The target is acyl carrier protein from Streptosporangiaceae.

Target sequence: MLRERLAELVSKASGGDLAAADVLAADCSLPALGLNSLAYLRLIDMVETEFGCDVDLDGGYLDTLDGLAGHIAAHTGEDGDGEHSGGQRR

Starting minibinder sequence: ASPRAIKRLLRQGLAFARQLRRAGEARDRRRVRRVLPQYERVVGRVKRAAREGSRAAAVLFALSILAAAYLARRYGLEEIFRGFFRRMLA

This is the structural model for those sequences.
């Protein structure tokens, strides 16, 4: 589950100050949960390392768990050669 | 400043910020005084890149300042960090 994994990364980035379950249950932004800016920098690094996708520092999706998850899913969903072929060629 | 150069500054800054956190946890003010200038050099490069028009650097600069503020407050280092804030926010 991408959201669960991402919540685990947020918890790790916070040094355990935020529990993954609390991150998953929240309906507010990561800063509103108390994620400090050092933890944010760690989270960005962790996401790029784990999922191999670029995270734009000025991306509007960085504020929320859903925004980050959506960004990662778009890159993971585009993973591979775009093989939707009905089974023959390209 | 390229996006790749900004990410390199993020990683360098994060490495020094982690050292500042560990020194704060250990109440090792001597190490804080030694590491803070190194962190400042990285943040200074970020500030310059932001002034040259990089939006990613502007975001990184803000996060780097907020991370320093968090560390100073969290570990009672406001006196040691005062010169850093004066120079970076002038």
């Amino acid at each position: 589950m991408l959201r669960e994994r991402l919540a685990e990364l947020v918890s790790k980035a916070s040094g355990g100050d935020l529990a993954a379950a609390d991150v998953l249950a929240a309906d507010c932004s990561l800063p509103a949960l108390g994620l400090n800016s050092l933890a944010y920098l760690r989270l960005i690094d962790m996401v790029e390392t784990e999922f191999g996708c670029d995270v734009d520092l000025d991306g509007g999706y960085l504020d929320t768990l859903d925004g980050l998850a959506g960004h990662i899913a778009a890159h993971t969903g585009e993973d591979g050669d775009g093989e939707h072929s009905g089974g023959q060629r390209r | 400043a390229s996006p790749r150069a900004i990410k390199r500054l993020l990683r360098q800054g994060l490495a020094f910020a982690r050292q500042l956190r560990r020194a704060g946890e250990a109440r090792d003010r001597r190490r804080v005084r030694r590491v803070l200038p190194q962190y400042e050099r990285v943040v200074g490069r970020v500030k310059r890149a932001a002034r040259e028009g990089s939006r990613a650097a502007a975001v990184l600069f803000a996060l780097s300042i907020l991370a320093a503020a968090y560390l100073a407050r969290r570990y009672g280092l406001e006196e040691i960090f005062r010169g850093f804030f004066r120079r970076m926010l002038a």

All structures and changes in binding described here are computed predictions, not measurements.

Does K7N/L10F/L60W help or hurt predicted binding, with the starting design as the baseline?

Result: It hurts badly. In the baseline, binder Lys7 on helix 1 forms a salt bridge with target Glu48 and a hydrogen bond to the backbone of target Val55. Binder Leu10 rests against target Leu41 and Leu57, which binder Leu60 on helix 3 only grazes. The mutant cannot be placed reliably on the target. Lost charge and added bulk could both contribute, but this comparison cannot separate them.

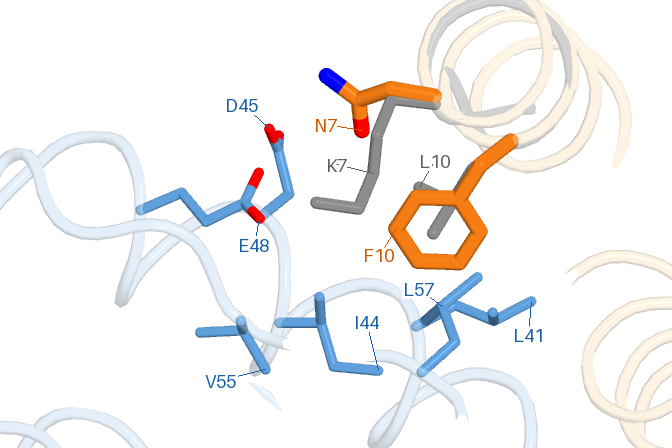
L10F and K7N overlaid on the baseline pose, with old side chains in gray, new ones in orange and target residues, including Leu41, Glu48 and Leu57, in blue. Only one of the repeated predictions is pictured each time, with dashes for its possible hydrogen bonds; only those that persist from model to model count as bonds in the text.

How does predicted affinity change with L10P/A17M/A67I?

Result: Predicted affinity falls sharply. Besides Leu10, this replaces binder Ala17, at the edge of target Leu38, and binder Ala67, which lies against target Ser37 and Leu38. No dependable complex emerges. Proline may disrupt helix 1 while removing a hydrophobic contact, though either enlarged alanine position could share the blame.

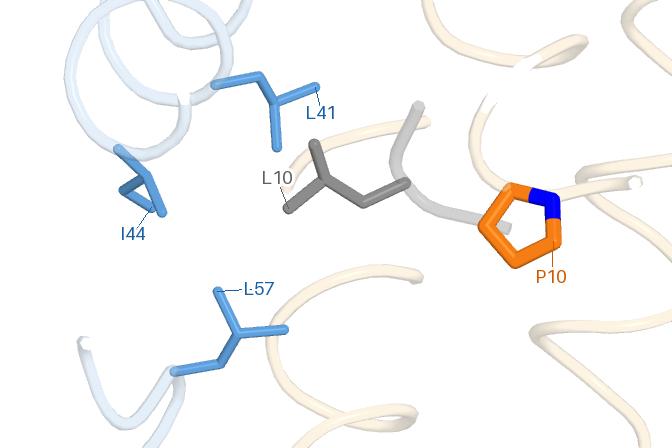
L10P superimposed on the baseline pose beside target Leu41, Ile44 and Leu57.

Would one expect the R18N mutant to bind less well than the baseline?

Result: No, better binding is expected. Binder Arg18 on helix 1 has no stable contact, while asparagine lightly brushes target Leu38 and Arg42. Binder Arg21 also settles against that leucine. Removing a positive charge near target Arg42 plausibly eases repulsion. R18N joins the baseline.

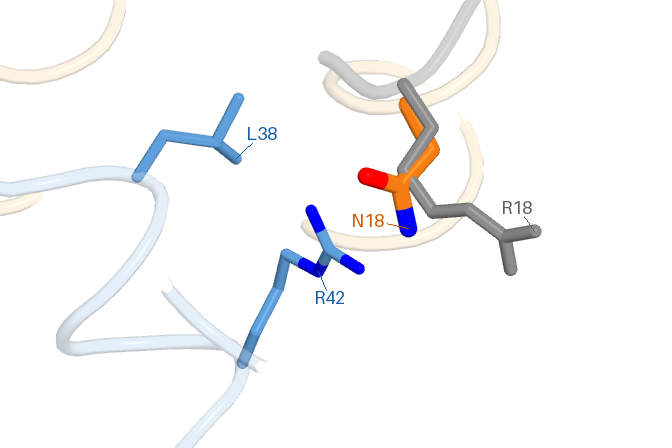
R18N with target Leu38 and Arg42.

Is L63I predicted to help or hurt?

Result: It hurts. Binder Leu63 on helix 3 leans on target Leu41; isoleucine keeps that contact and adds target Ser37. The contacts alone do not explain the decline. Isoleucine branches closer to the backbone, which may suit this helical position less well.

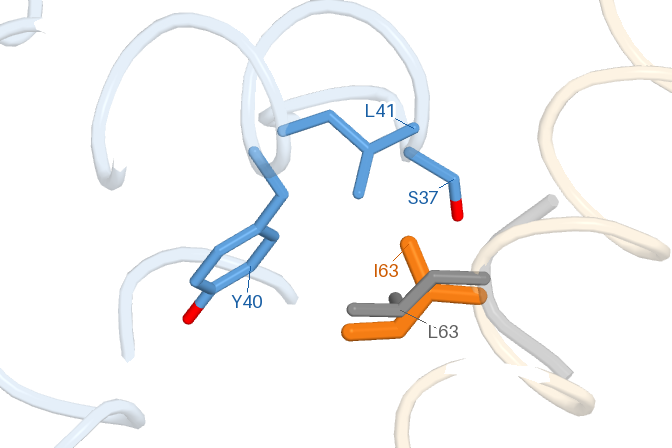
L63I beside target Ser37, Tyr40 and Leu41.

What happens to predicted affinity with R11N/L14Q/R21F?

Result: It drops steeply. Along binder helix 1, Arg11 forms salt bridges with target Asp45 and Glu48, Leu14 lies across target Leu41, Arg42 and Asp45, and Arg21 meets target Leu38. With all three replaced, the binder's placement becomes uncertain. Losing the charge pairs and making position 14 polar are plausible causes, but neither is isolated here.

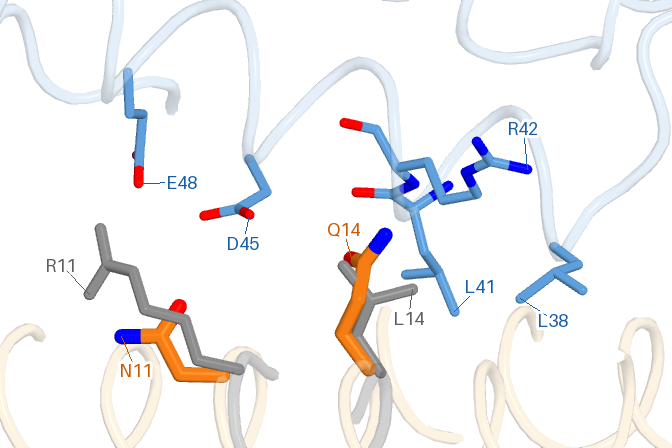
L14Q and R11N overlaid on the baseline pose, near target Leu41, Arg42, Asp45 and Glu48.

Should we anticipate weaker binding from L66G?

Result: No, much stronger binding is anticipated. Leucine and glycine alike only skim target Ser37 from this helix 3 position, but binder Leu63 now sits against that serine. Removing a bulky side chain may let the helix settle more comfortably, although so small a contact change does not fully explain so large a gain. L66G is carried forward alongside R18N.

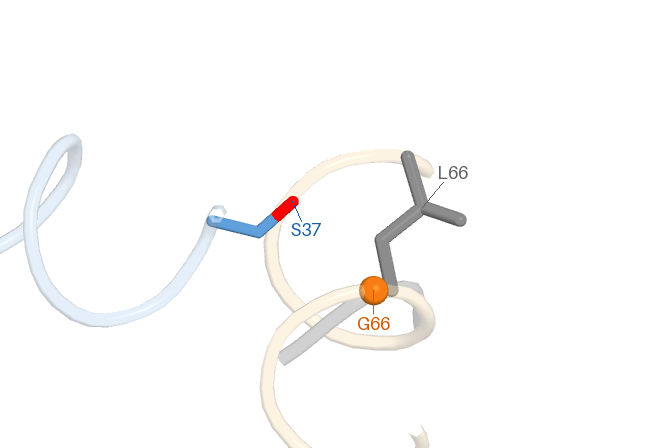
L66G next to target Ser37.

Does L60W on its own help or hurt modelled binding?

Result: It hurts a great deal. Binder Leu60 is just within reach of target Leu41 and Leu57. Tryptophan makes fuller contact with target Leu41, but binder Leu10 loses its hold on that residue, suggesting that the large ring displaces a useful neighbor. L60W could therefore account for some of the earlier K7N/L10F/L60W decline.

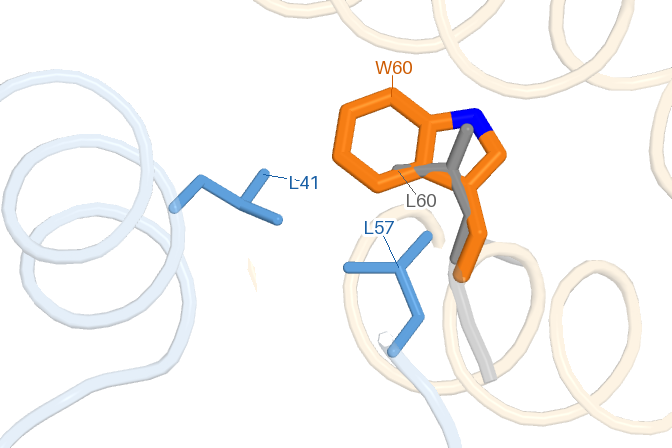
L60W with target Leu41 and Leu57.

Which way does predicted affinity move with K7H?

Result: It falls. Histidine at binder position 7 still contacts target Glu48 and hydrogen-bonds to the backbone of target Val55, but the salt bridge to the glutamate becomes a hydrogen bond. Elsewhere, binder Leu10 gains target Ile44 and binder Val59 loses target Asp58. Histidine is mostly uncharged at neutral pH, so it is probably a poorer partner for this acidic spot.

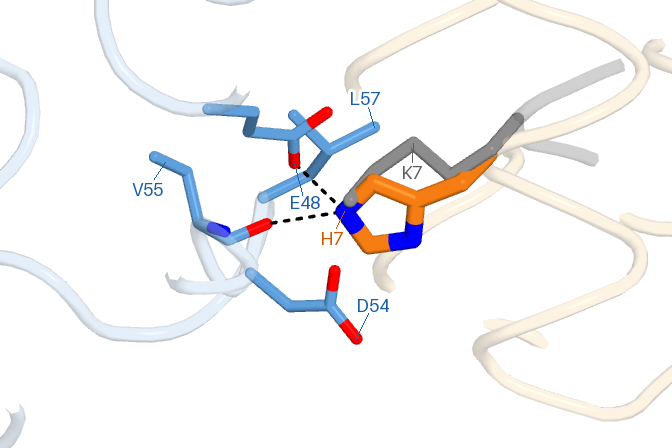
K7H among target Glu48, Asp54, Val55 and Leu57.

Would L14D be expected to weaken binding?

Result: Yes, far weaker binding is expected. Binder Leu14 spans target Leu41, Arg42 and Asp45, whereas aspartate retains only Leu41. Again, binder Leu10 picks up target Ile44 and binder Val59 lets go of target Asp58. The likely cost is trading a nonpolar surface for a negative charge, pressed against a leucine and close to another aspartate.

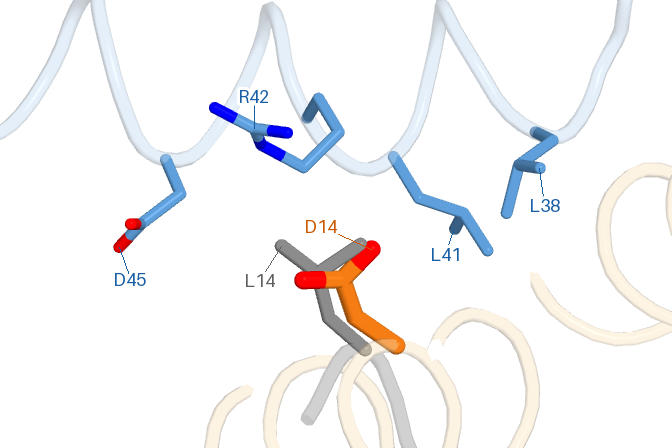
L14D facing target Leu38, Leu41, Arg42 and Asp45.

Does A67G help or hurt in the prediction?

Result: It hurts severely. The methyl group of binder Ala67 on helix 3 nestles against target Ser37 and Leu38, which glycine hardly reaches. A new salt bridge between binder Lys7 and target Asp54 does not compensate. Glycine probably leaves a gap, and placing it directly after binder Gly66 may also loosen the helix.

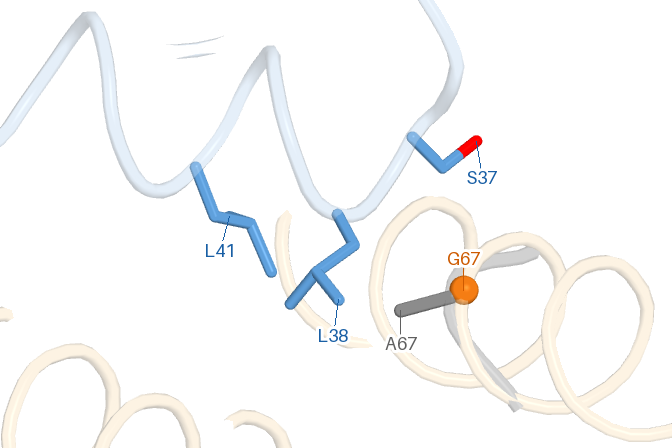
A67G beside target Ser37, Leu38 and Leu41.

How does predicted affinity respond to R21D/A56W/S64V?

Result: It rises. Binder Arg21 holds a positive charge near target Arg42; aspartate turns that pairing into a salt bridge while keeping contact with target Leu38. On helix 3, binder Ala56 meets only target Leu57, but tryptophan covers the target loop from Asp56 through Asp58 and hydrogen-bonds to Asp58. Binder Val64 grazes target Leu41, where serine had no lasting contact.

Nearby, binder Lys7 gains target Leu57, binder Leu10 gains target Ile44, and binder Asn18 hydrogen-bonds to target Arg42, although binder Arg11 loses its bridge to target Glu48. Better charge matching and broader loop coverage are both reasonable explanations, but no single substitution can take the credit. All three enter the baseline.

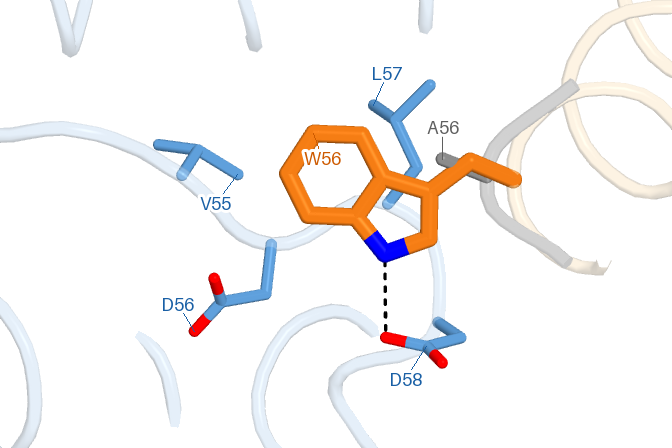
A56W along target Val55, Asp56, Leu57 and Asp58.

Is the R55S/V59Y/A67R mutant expected to bind less well than this baseline?

Result: Yes, and by a wide margin. In the baseline, binder Arg55 forms a salt bridge with target Asp58, binder Val59 touches target Leu57, and binder Ala67 fits against target Ser37 and Leu38. The mutant yields no trustworthy arrangement on the target. Helix 3 may suffer from the missing charge pair, from crowding by the larger side chains, or from both.

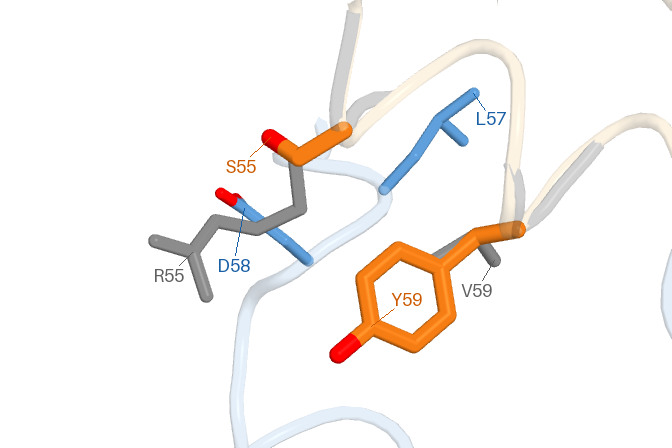
V59Y and R55S superimposed on the baseline pose near target Leu57 and Asp58.

Does L63Y help or hurt computed binding?

Result: Neither. Tyrosine at binder position 63 meets target Ser37, Tyr40 and Leu41, just as leucine now does, and binder Arg11 regains its bridge to target Glu48. The site apparently has room for a ring, which suggests that isoleucine's earlier difficulty concerns shape more than size. The baseline keeps Leu63.

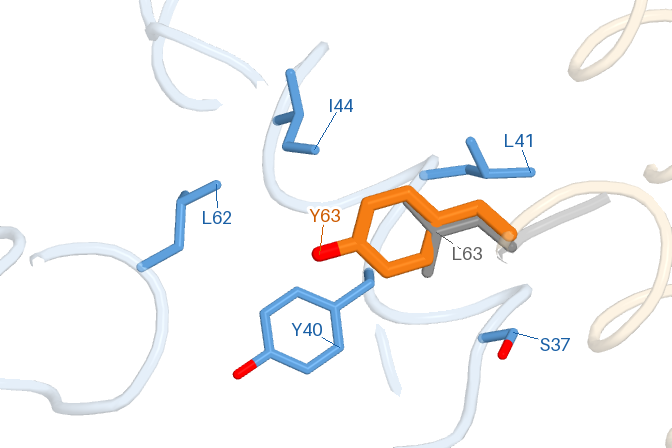
L63Y with target Ser37, Tyr40, Leu41 and Ile44.

What does A67F do to predicted affinity?

Result: Predicted affinity plunges. Phenylalanine keeps alanine's contact with target Leu38 but loses target Ser37. Binder Asp21, Leu63 and Tyr70 also part from target Leu38, Tyr40 and Asn36, respectively, while binder Arg11 gains bridges to target Asp45 and Glu48. The ring seems to wedge this end of the interface apart. Together with A67G, this points to an alanine-sized space.

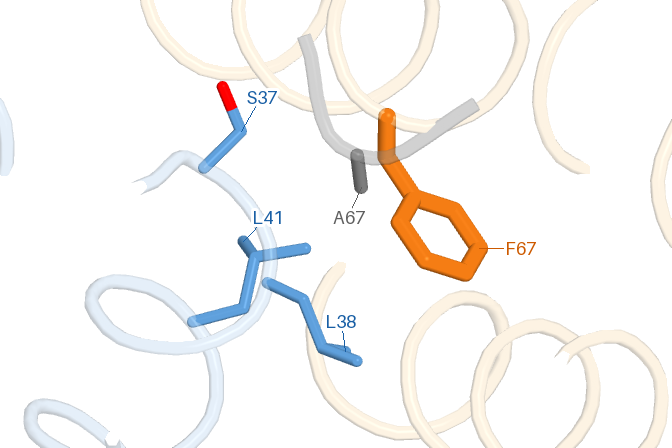
A67F near target Ser37, Leu38 and Leu41.

Would one anticipate a loss of binding from K7R?

Result: Yes, a large loss is anticipated. Arginine at binder position 7 keeps the salt bridge to target Glu48 and adds one to target Asp54. However, it gives up lysine's snug fit against target Glu48 and Leu57, along with the backbone hydrogen bond to target Val55. Read alongside K7H, this suggests that the site needs both lysine's charge and its geometry.

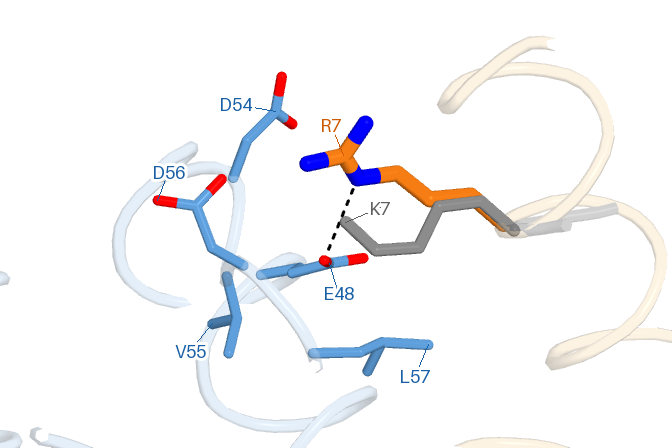
K7R among target Glu48, Asp54, Val55 and Leu57.

Is A17V/Y70N/R74I predicted to help or hurt?

Result: Neither. Binder Asn70 preserves tyrosine's contacts with target Asn36 and Leu38 and adds hydrogen bonds to the backbone of target Ser37 and Leu38. The other positions stay peripheral: binder Val17 skims target Arg42 as well as Leu38, and binder Ile74 brushes target Leu38 where arginine brushed target Asp17. Meanwhile, binder Leu10, Asp21 and Leu63 lose contact with target Ile44, Leu38 and Tyr40, respectively. The gains and losses may cancel, and the baseline is unchanged.

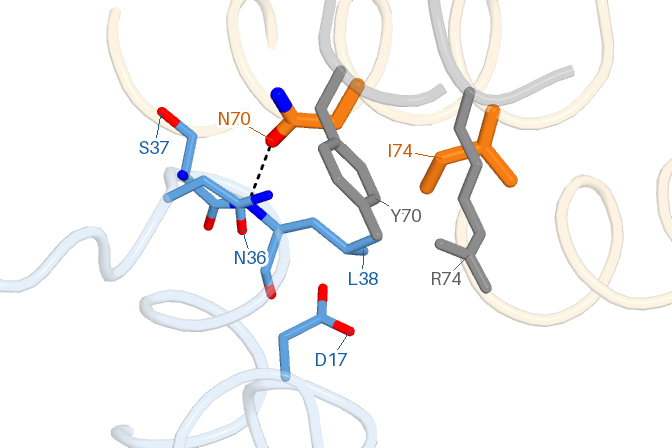
Y70N and R74I with target Asp17, Asn36, Ser37 and Leu38.

The best design overall carries R18N/R21D/A56W/S64V/L66G. It is predicted to bind far better than the start, with a confidently modelled interface.

Final sequence: ASPRAIKRLLRQGLAFANQLDRAGEARDRRRVRRVLPQYERVVGRVKRAAREGSRWAAVLFALVIGAAAYLARRYGLEEIFRGFFRRMLA

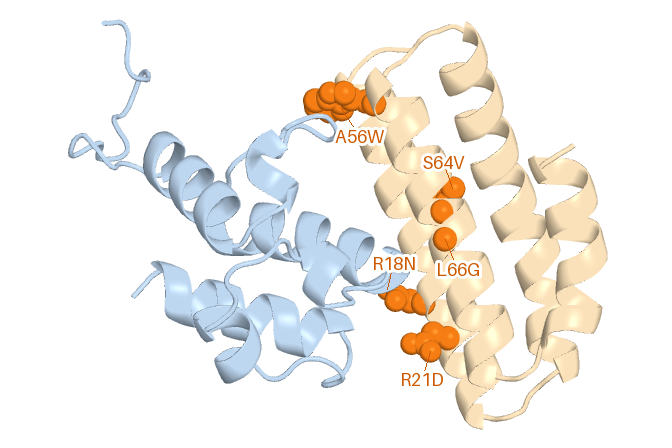
The final complex, with the target in pale blue, the binder in pale orange and side chains that differ from the start as orange spheres.

The predictions favor a binder that lays two helices over the target's Leu38, Leu41, Ile44 and Leu57. Binder Leu10, Leu14, Val59 and Leu63 supply the nonpolar center, and Ala67, Tyr70 and Leu71 gather around target Leu38. Fit appears to matter as much as hydrophobicity: binder position 67 favors alanine over glycine or phenylalanine, position 63 accepts leucine or tyrosine, and position 66 does much better with glycine than leucine.

Around that center, the favored binder has lysine at position 7 to reach both target Glu48 and the Val55 backbone, and neutral or acidic side chains at positions 18 and 21, facing target Arg42. Binder Arg55 and Trp56 engage the target loop at Asp58, though the support for binder Asp21, Trp56 and Val64 comes only as a set. The predictions argue against a negative charge at binder position 14, tryptophan at 60, isoleucine at 63, and treating histidine or arginine as a stand-in for Lys7.